Side-chain replacements in a minibinder against a phage N-6-adenine-methyltransferase

The surface that this binder covered on the phage N-6-adenine-methyltransferase was made almost entirely of loops. It took in the enzyme's N-terminal segment, a patch of aromatic side chains and prolines, and several charged residues, many of them arginines. All structures and effects on binding here are a prediction model's presumably reasonable guesses, not measurements.

Target sequence: MNASLLSSKKMDYCTPQDFFDELNQEFHFTLDAAATSKSAKCPQYYTPETDGIKSPWSIAGGGAVFCNPPYGRKIGKWVRKAYEESRNGTTVVLLIPARTDTAYFHDYIYGCAEIRFVRGRLHFTDEDGNTYDRAPFPSMVVIYNGNKSEKVGVI

Starting binder, 88 residues: HLDYEILLELIEYFVRLFVKEEGLNELTEEQIKEIIKRVQEKTLEELEQDPELYEIMKKQVEKFENGDPNIATLRMLVEYFFDEIISQ

Modelled complex:
């Protein structure tokens, strides 16, 4: 196989704007916890340099935090961070793959958060808003709202 | 129909790319080959159980065969399984 035609450039998997806008109508996000200056969906945001895992999410103030984290080895740390920040009274909404077999699902999501399974597969975008083909995994929205109920639904 | 030979080669390409990107310079070639095998096996297992994933991957391989370098969805899947395998 001649792989010379393939891009080696790291690709961002940004939240589709209309999907974000729908959630934003409900939650009124003021902080995007995992973004870049180009991809940010909120006026306040953390980047890889400012590191949302190590930074306070309380700067959202009276608003909520949106988090579409990197889907790599650190995803469990992002889930734990979201859980911990919510224990301080911050509303947090994650967009992550719908995996139910992981330690972080059982430790920090099931029984601890509202879950909304996304019907179908999302078309993530690049930083310019151009849509990719359907994602190869189903997604879920995980909602931490203090110590509130752990409802499961569909969005 | 999905061209499994091309799919497996693309998985190997992306796994080797991710090993380099993650700075896993201490892995031996034999360890890298084992990781490739495990990601390939996981992918094949998921394809048998998920007809929607099968169609998605078929289209990604067809795009590659037609000279379209933009196979982000296939890259995303391989990265997803790679990260799972490496975390074990």
């Amino acid at each position: 196989m001649n792989a010379s035609l393939l891009s080696s450039k790291k690709m961002d998997y940004c939240t589709p704007q209309d999907f974000f806008d729908e959630l934003n109508q409900e939650f009124h996000f003021t902080l995007d916890a995992a973004a870049t200056s180009k991809s940010a969906k909120c006026p306040q945001y953390y980047t890889p340099e400012t590191d949302g895992i190590k930074s306070p999410w309380s700067i959202a103030g009276g608003g909520a935090v949106f988090c579409n984290p990197p889907y790599g080895r650190k995803i469990g740390k992002w889930v734990r961070k979201a859980y911990e920040e919510s224990r301080n009274g911050t509303t947090v909404v994650l967009l992550i793959p719908a995996r139910t077999d992981t330690a972080y699902f059982h430790d920090y999501i099931y029984g601890c958060a509202e879950i909304r399974f996304v019907r179908g597969r999302l078309h993530f975008t690049d930083e310019d808003g151009n849509t990719y083909d359907r994602a190869p995994f189903p997604s879920m929205v995980v909602i931490y709202n203090g110590n509130k109920s752990e409802k499961v639904g569909v969005i | 129909h999905l061209d499994y030979e091309i799919l497996l080669e693309l998985i190997e390409y992306f796994v080797r790319l991710f090993v380099k990107e993650e700075g896993l310079n201490e892995l031996t070639e034999e360890q890298i080959k084992e990781i490739i095998k495990r990601v390939q096996e996981k992918t094949l297992e998921e394809l048998e159980q998920d007809p929607e994933l099968y169609e998605i991957m078929k289209k990604q391989v067809e795009k590659f065969e037609n000279g379209d370098p933009n196979i982000a969805t296939l890259r995303m899947l391989v990265e997803y399984f790679f990260d799972e395998i490496i975390s074990q």

In the starting model, binder helix 1 lay against the target's N-terminus, helix 3 ran past target Asp133 and Arg134, and helix 4 covered the patch around target Pro136 and Phe137. Each step made one or more replacements in the best design so far and was judged against it.

Step 1 examined binding for the M76F variant, and the predicted result was a large loss relative to the starting design. Binder Met76, on helix 4, had nestled against target Tyr13, Ala135, Pro136 and Phe137. With phenylalanine there, the binder could not be placed reliably on the target. Methionine can bend to fill an irregular hollow, where a rigid ring probably did not fit. Met76 stayed.

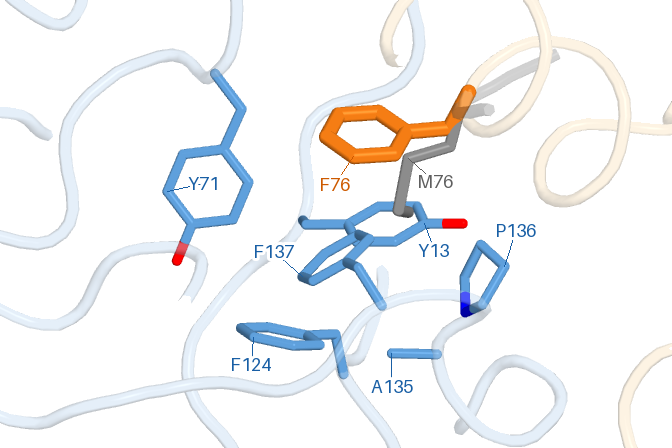
M76F beside target Tyr13, Ala135, Pro136 and Phe137, with the old side chain in gray, the new one in orange and target residues in blue. Dashes in these pictures mark polar contacts in a single prediction; the text follows the consensus of the predictions, so the two can differ.

Step 2 set K63R against the starting design, and the computed outcome was positive for binding. On binder helix 3, Lys63 had formed a salt bridge with target Asp133, and arginine kept it. Its longer reach and flat guanidinium group may have suited the carboxylate better. Elsewhere, binder Tyr13 picked up target Met1, and binder Arg75 met target Met11. K63R was carried forward.

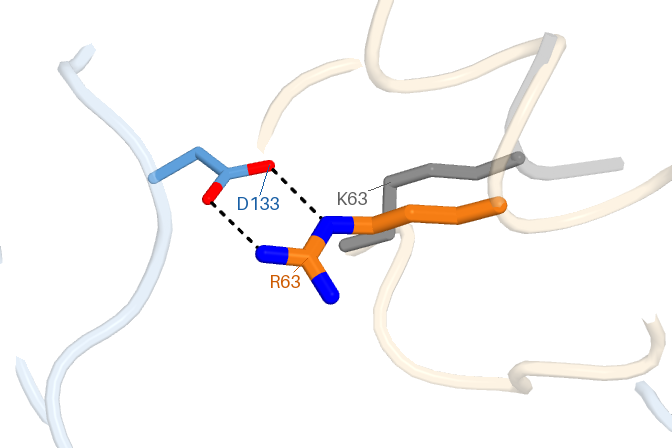
K63R shown with target Asp133.

Introducing M76F in step 3, now alongside Arg63, lowered predicted binding sharply. In this background the binder's methionine had touched target Tyr13, Phe124, Pro136 and Phe137, and the ring again left no trustworthy model of the complex. The improvement on helix 3 apparently could not make up for a poor fit on helix 4, and the replacement was dropped.

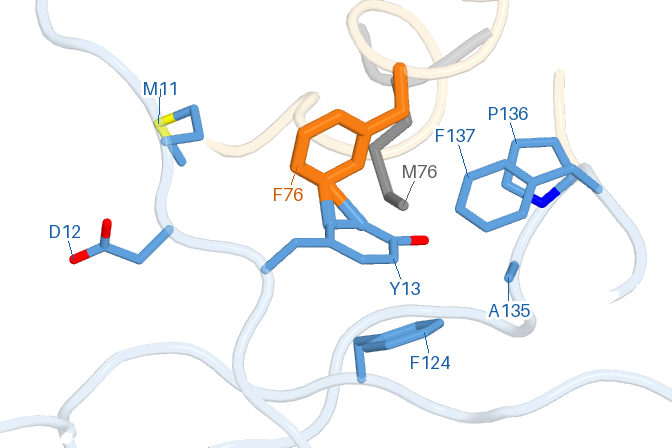
M76F among target Tyr13, Phe124, Pro136 and Phe137.

In step 4, the L53F variant was predicted to keep roughly the affinity of the best design so far. Leucine and phenylalanine at this helix 3 position both rested on target Pro136, suggesting room for either hydrophobic shape. Other contacts were traded: binder Phe64 and Pro69 reached target Leu5, for example, while binder Thr73 lost its hydrogen bond to the backbone of target Asp133. Leu53 was retained.

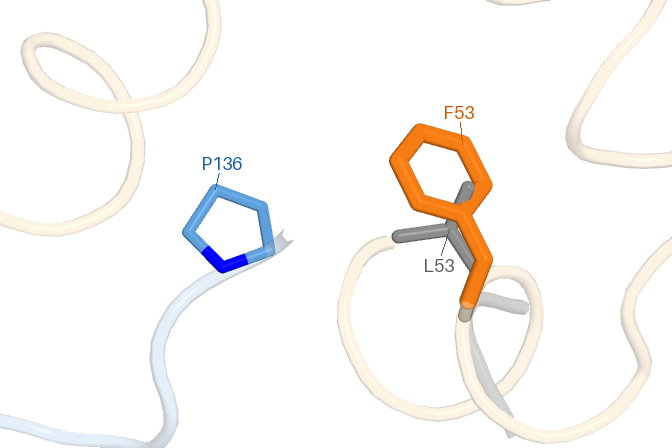
L53F next to target Pro136.

The modelled interaction of the D83L variant, in step 5, lost strength. Both side chains lay against target Gly72 and Arg73 from binder helix 4, but leucine removed a negative charge beside that arginine, which may have mattered even without a salt bridge. Farther away, binder Asp50 lost its pairing with target Arg121. The aspartate stayed.

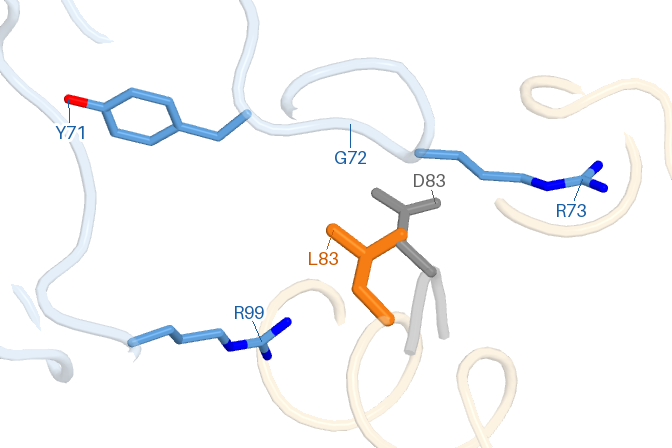
D83L with target Tyr71, Gly72, Arg73 and Arg99.

In step 6, the predicted affinity of Y13E+R63V came out behind. Binder Tyr13, on helix 1, had covered target Met1, Ala3 and Leu6, whereas glutamate reached only Met1 and Leu6. Valine at binder position 63 gave up the salt bridge to target Asp133 and found no lasting partner. Either the reduced packing or the missing charge pair could have been responsible, and neither replacement was kept.

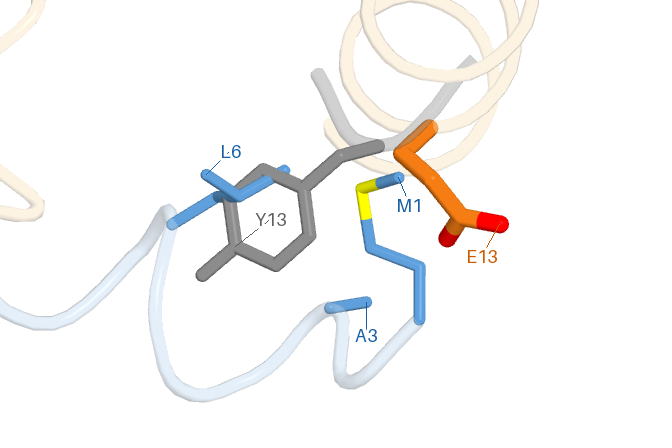
Y13E beside target Met1, Ala3 and Leu6.

Step 7 examined F18R+Y80F, and the result was a gain in predicted binding. Binder position 18, on helix 1, had no stable contact with the target before or after. On helix 4, Phe80 preserved the tyrosine's packing against target Pro97, Arg99 and Phe137 but lacked its hydrogen bond to Arg99, so the hydroxyl appeared dispensable. Binder Glu79 also gained packing and a hydrogen bond with target Tyr13. Neither replacement was tested alone, so the credit could not be divided. Both were carried forward.

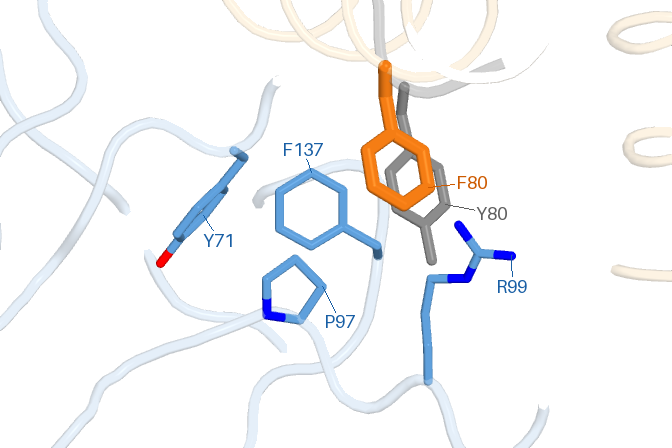
Y80F with target Tyr71, Pro97, Arg99 and Phe137.

Step 8 compared M76F with this updated design, and the computed outcome was strongly negative for binding. This time there was a pose to inspect. The ring touched target Tyr13, Tyr71 and Phe137, but missed Phe124 and Pro136, which methionine had reached. Nearby, binder Ala72 left target Tyr132, and binder Thr73 lost its bond to the backbone of target Asp133. The ring seemed to unseat this stretch of helix 4, and Met76 remained.

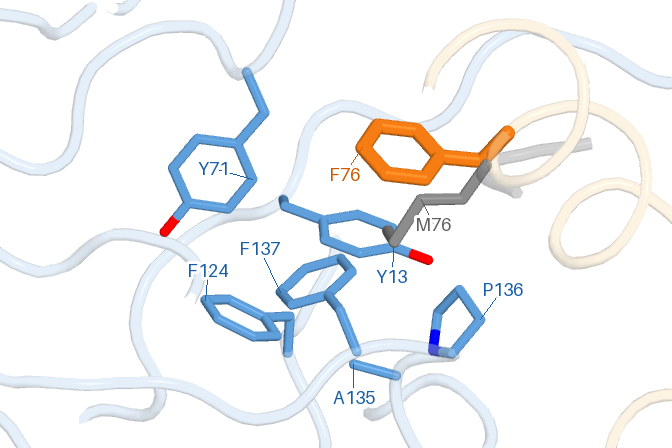
M76F surrounded by target Tyr13, Tyr71, Phe124, Pro136 and Phe137.

Introducing T73S in step 9 raised predicted binding. Binder Thr73, on helix 4, had hydrogen-bonded to the backbone of target Asp133 and Arg134 while pressing on Ala135 and Pro136. Serine kept the hydrogen bonds and shed the packing. A plausible reading is that the hydroxyl did the useful work, while threonine's extra methyl group crowded the target loop. T73S joined the best design so far.

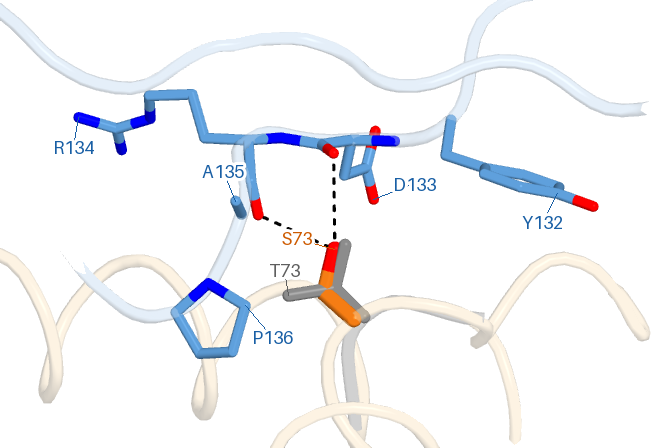
T73S along the target loop from Tyr132 to Pro136.

In step 10, the F64I variant held about the same expected affinity. Binder Phe64, on helix 3, had leaned on target Met1 and Leu6, which isoleucine only grazed. Binder Pro69 meanwhile gained contact with target Leu5. The ring may have contributed little, or rearrangement around the target's N-terminus may have covered its loss. Phe64 was left in place.

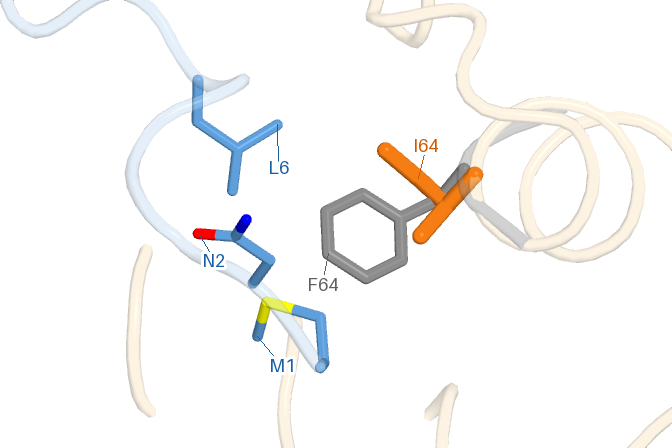
F64I near target Met1, Asn2 and Leu6.

With D50W, in step 11, the modelled interaction weakened. Asp50, in a binder loop, had made a salt bridge with target Arg121, and tryptophan settled on nothing in the target. An indole can stack against arginine, but here the change probably just exchanged a charge pair for unused bulk. It was discarded.

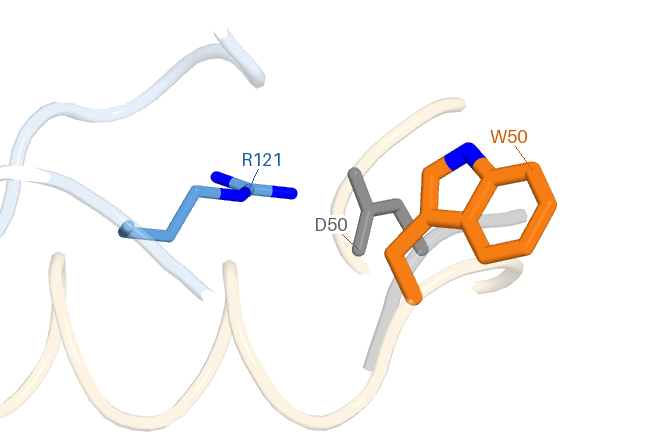
D50W shown with target Arg121.

In step 12, the computed affinity of K59H+N70Y fell behind that of the best design so far. Binder Lys59, on helix 3, had lain against target Asp133 and formed a salt bridge with it, while histidine made no consistent contact. In the binder loop before helix 4, Asn70 had only brushed Asp133, and tyrosine now reached target Ser7 and Met11. The lost salt bridge may have outweighed that new packing, though the tyrosine could itself have been unfavorable. Both were dropped.

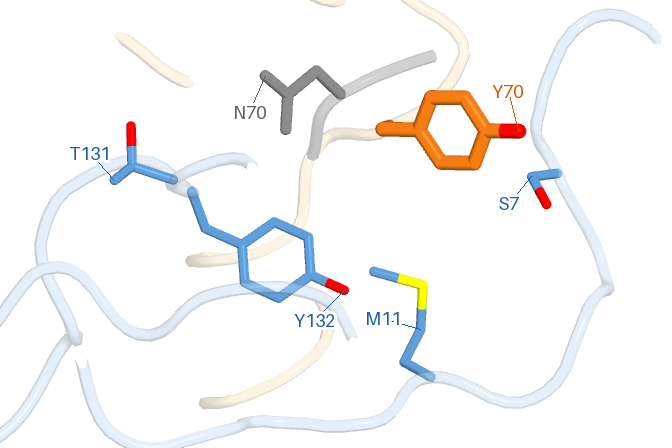
N70Y with target Ser7, Met11, Thr131 and Tyr132.

Step 13 examined E84L, and predicted binding was on a par with the best design so far. Binder Glu84, on helix 4, had formed a salt bridge with target Arg99, which leucine scarcely reached. Salt bridges often repay little more than the cost of stripping water from their charges, and this may have been such a case. Glu84 stayed.

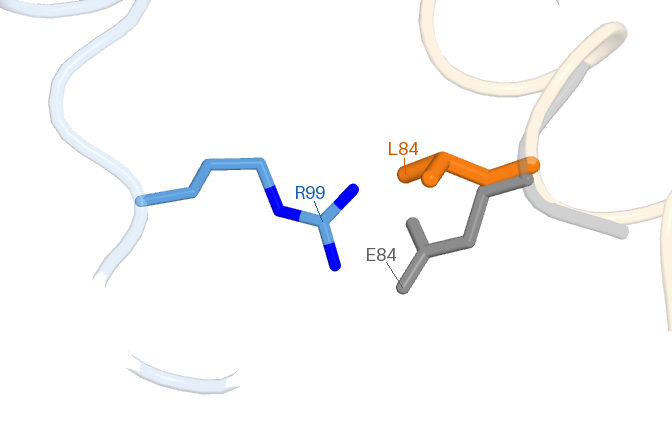
E84L beside target Arg99.

Step 14 tested N70H alone, and the computed outcome was negative for binding. Both asparagine and histidine in this binder loop made only glancing contact with target Asp133, so the contacts did not explain the loss. Asparagine readily adopts unusual backbone angles, and the loop may have preferred it to either ring tried there. Asn70 was kept.

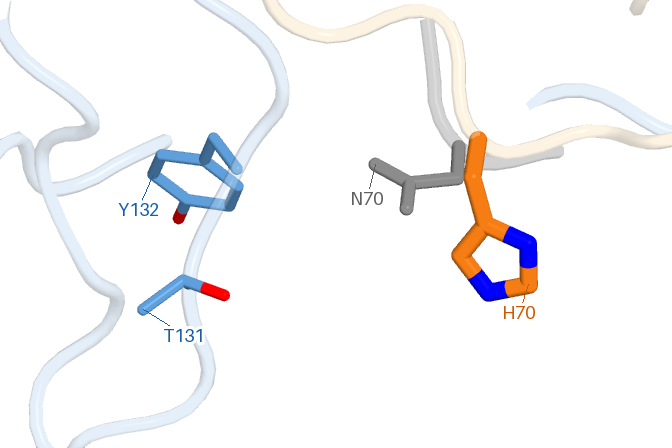
N70H near target Thr131 and Tyr132.

Introducing E52W in step 15 lowered expected binding. Binder Glu52, on helix 3, had rested against target Arg121 and formed a salt bridge with target Arg134. Tryptophan spread over Gly120 and both arginines but offered no charge. This basic corner of the target seemed to value an acid above broader packing, and the glutamate remained.

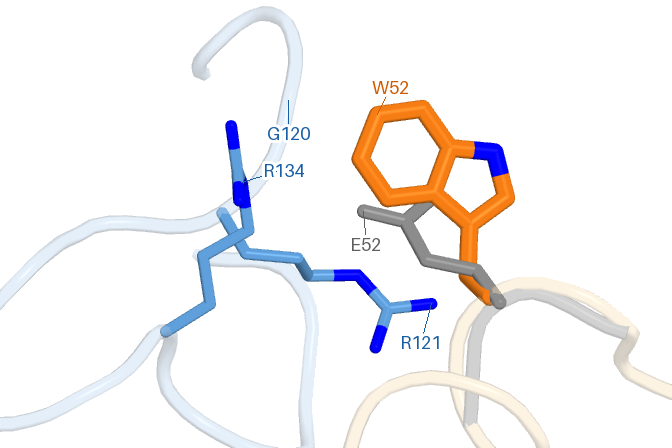
E52W with target Gly120, Arg121 and Arg134.

In step 16, the R75F variant was predicted to lose affinity. From helix 4, binder Arg75 had donated hydrogen bonds to the backbone of target Ser7 and Lys9 while lying against Met11. Phenylalanine, which has no side-chain donor, kept only the Met11 contact. Binder Tyr13 and Ile71 also slipped off target Ala3 and Leu6, respectively, suggesting that the arginine had helped hold the N-terminal segment in position. Arg75 stayed.

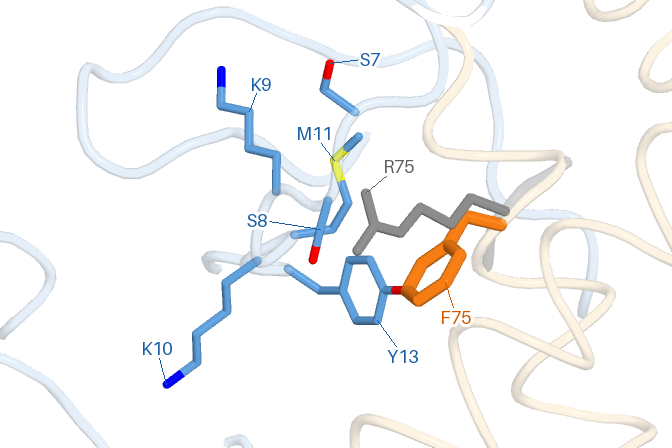
R75F alongside target Ser7 through Met11 and Tyr13.

The modelled interaction of D50Q+I56Q, in step 17, kept about the same strength. Gln50 in the binder loop lost the salt bridge to target Arg121. On helix 3, Gln56 lay against target Arg134 as isoleucine had, and added a hydrogen bond to its backbone. Binder Glu22 also exchanged its salt bridge with target Arg73 for hydrogen bonding. The gains may have offset the losses, or glutamine may simply have been easier to accommodate at position 50 than tryptophan. The pair was not adopted.

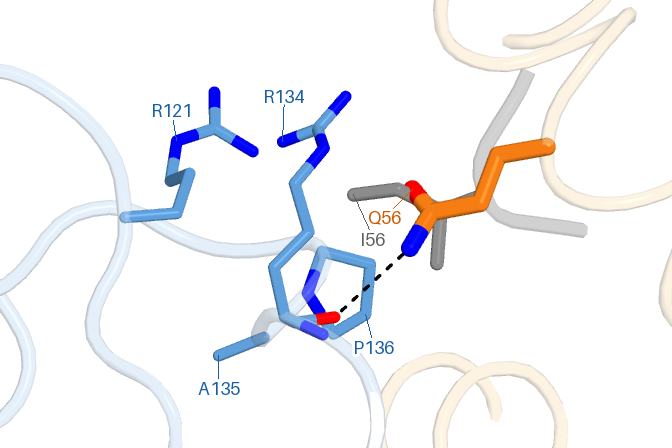
I56Q with target Arg121, Arg134, Ala135 and Pro136.

In step 18, the predicted affinity of L77Y came out behind. Leucine and tyrosine at this position on binder helix 4 both touched target Pro136, so the contacts offered no clear cause. A larger ring with a polar tip may have been awkward to bury there. Leu77 was retained.

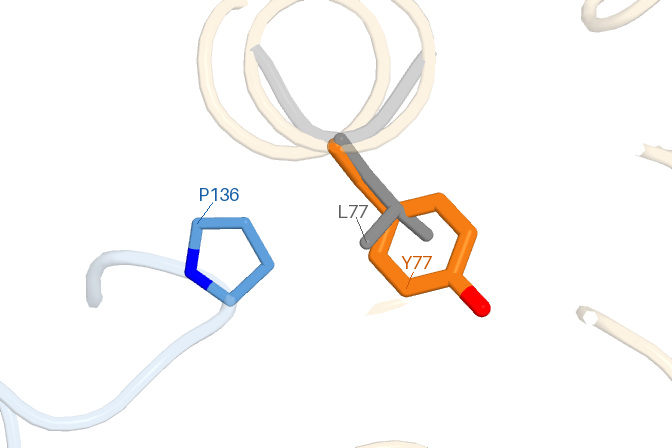
L77Y next to target Pro136.

The best design overall was the one from step 9, carrying F18R+K63R+T73S+Y80F. It was predicted to bind far better than the starting design, and its interface was modelled with confidence.

Final binder sequence: HLDYEILLELIEYFVRLRVKEEGLNELTEEQIKEIIKRVQEKTLEELEQDPELYEIMKKQVERFENGDPNIASLRMLVEFFFDEIISQ

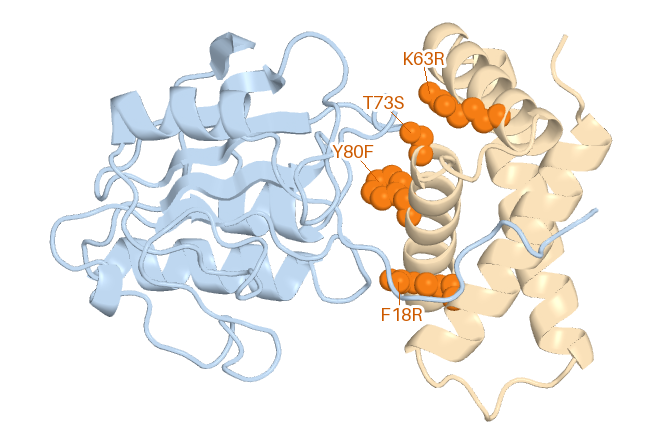
The whole final complex, with the target in pale blue, the binder in pale orange and the side chains that differ from the start as orange spheres.

For this target, the predictions favored a closely fitted helix 4. That meant flexible Met76 among target Tyr13, Tyr71, Phe124, Pro136 and Phe137, Leu77 against Pro136, and a small hydroxyl side chain, Ser73, bonded to the backbone of target Asp133 and Arg134. Binder Arg75 supplied hydrogen bonds to the target's N-terminal backbone. Binder Phe80 suited the surface at target Pro97, Arg99 and Phe137, although it was only tested together with F18R.

Around that core, the predictions favored complementary charge: arginine at binder position 63 and probably lysine at 59 facing target Asp133, and acids at binder positions 52, 83 and, less certainly, 50 near the target's arginines. Binder positions 53, 64 and 84 tolerated the replacements tried without improving. What the predictions argued against was phenylalanine at 76 above all, followed by rings at 70 and 77, and trading the charged side chains at 50, 52, 75 or 83 for hydrophobic bulk.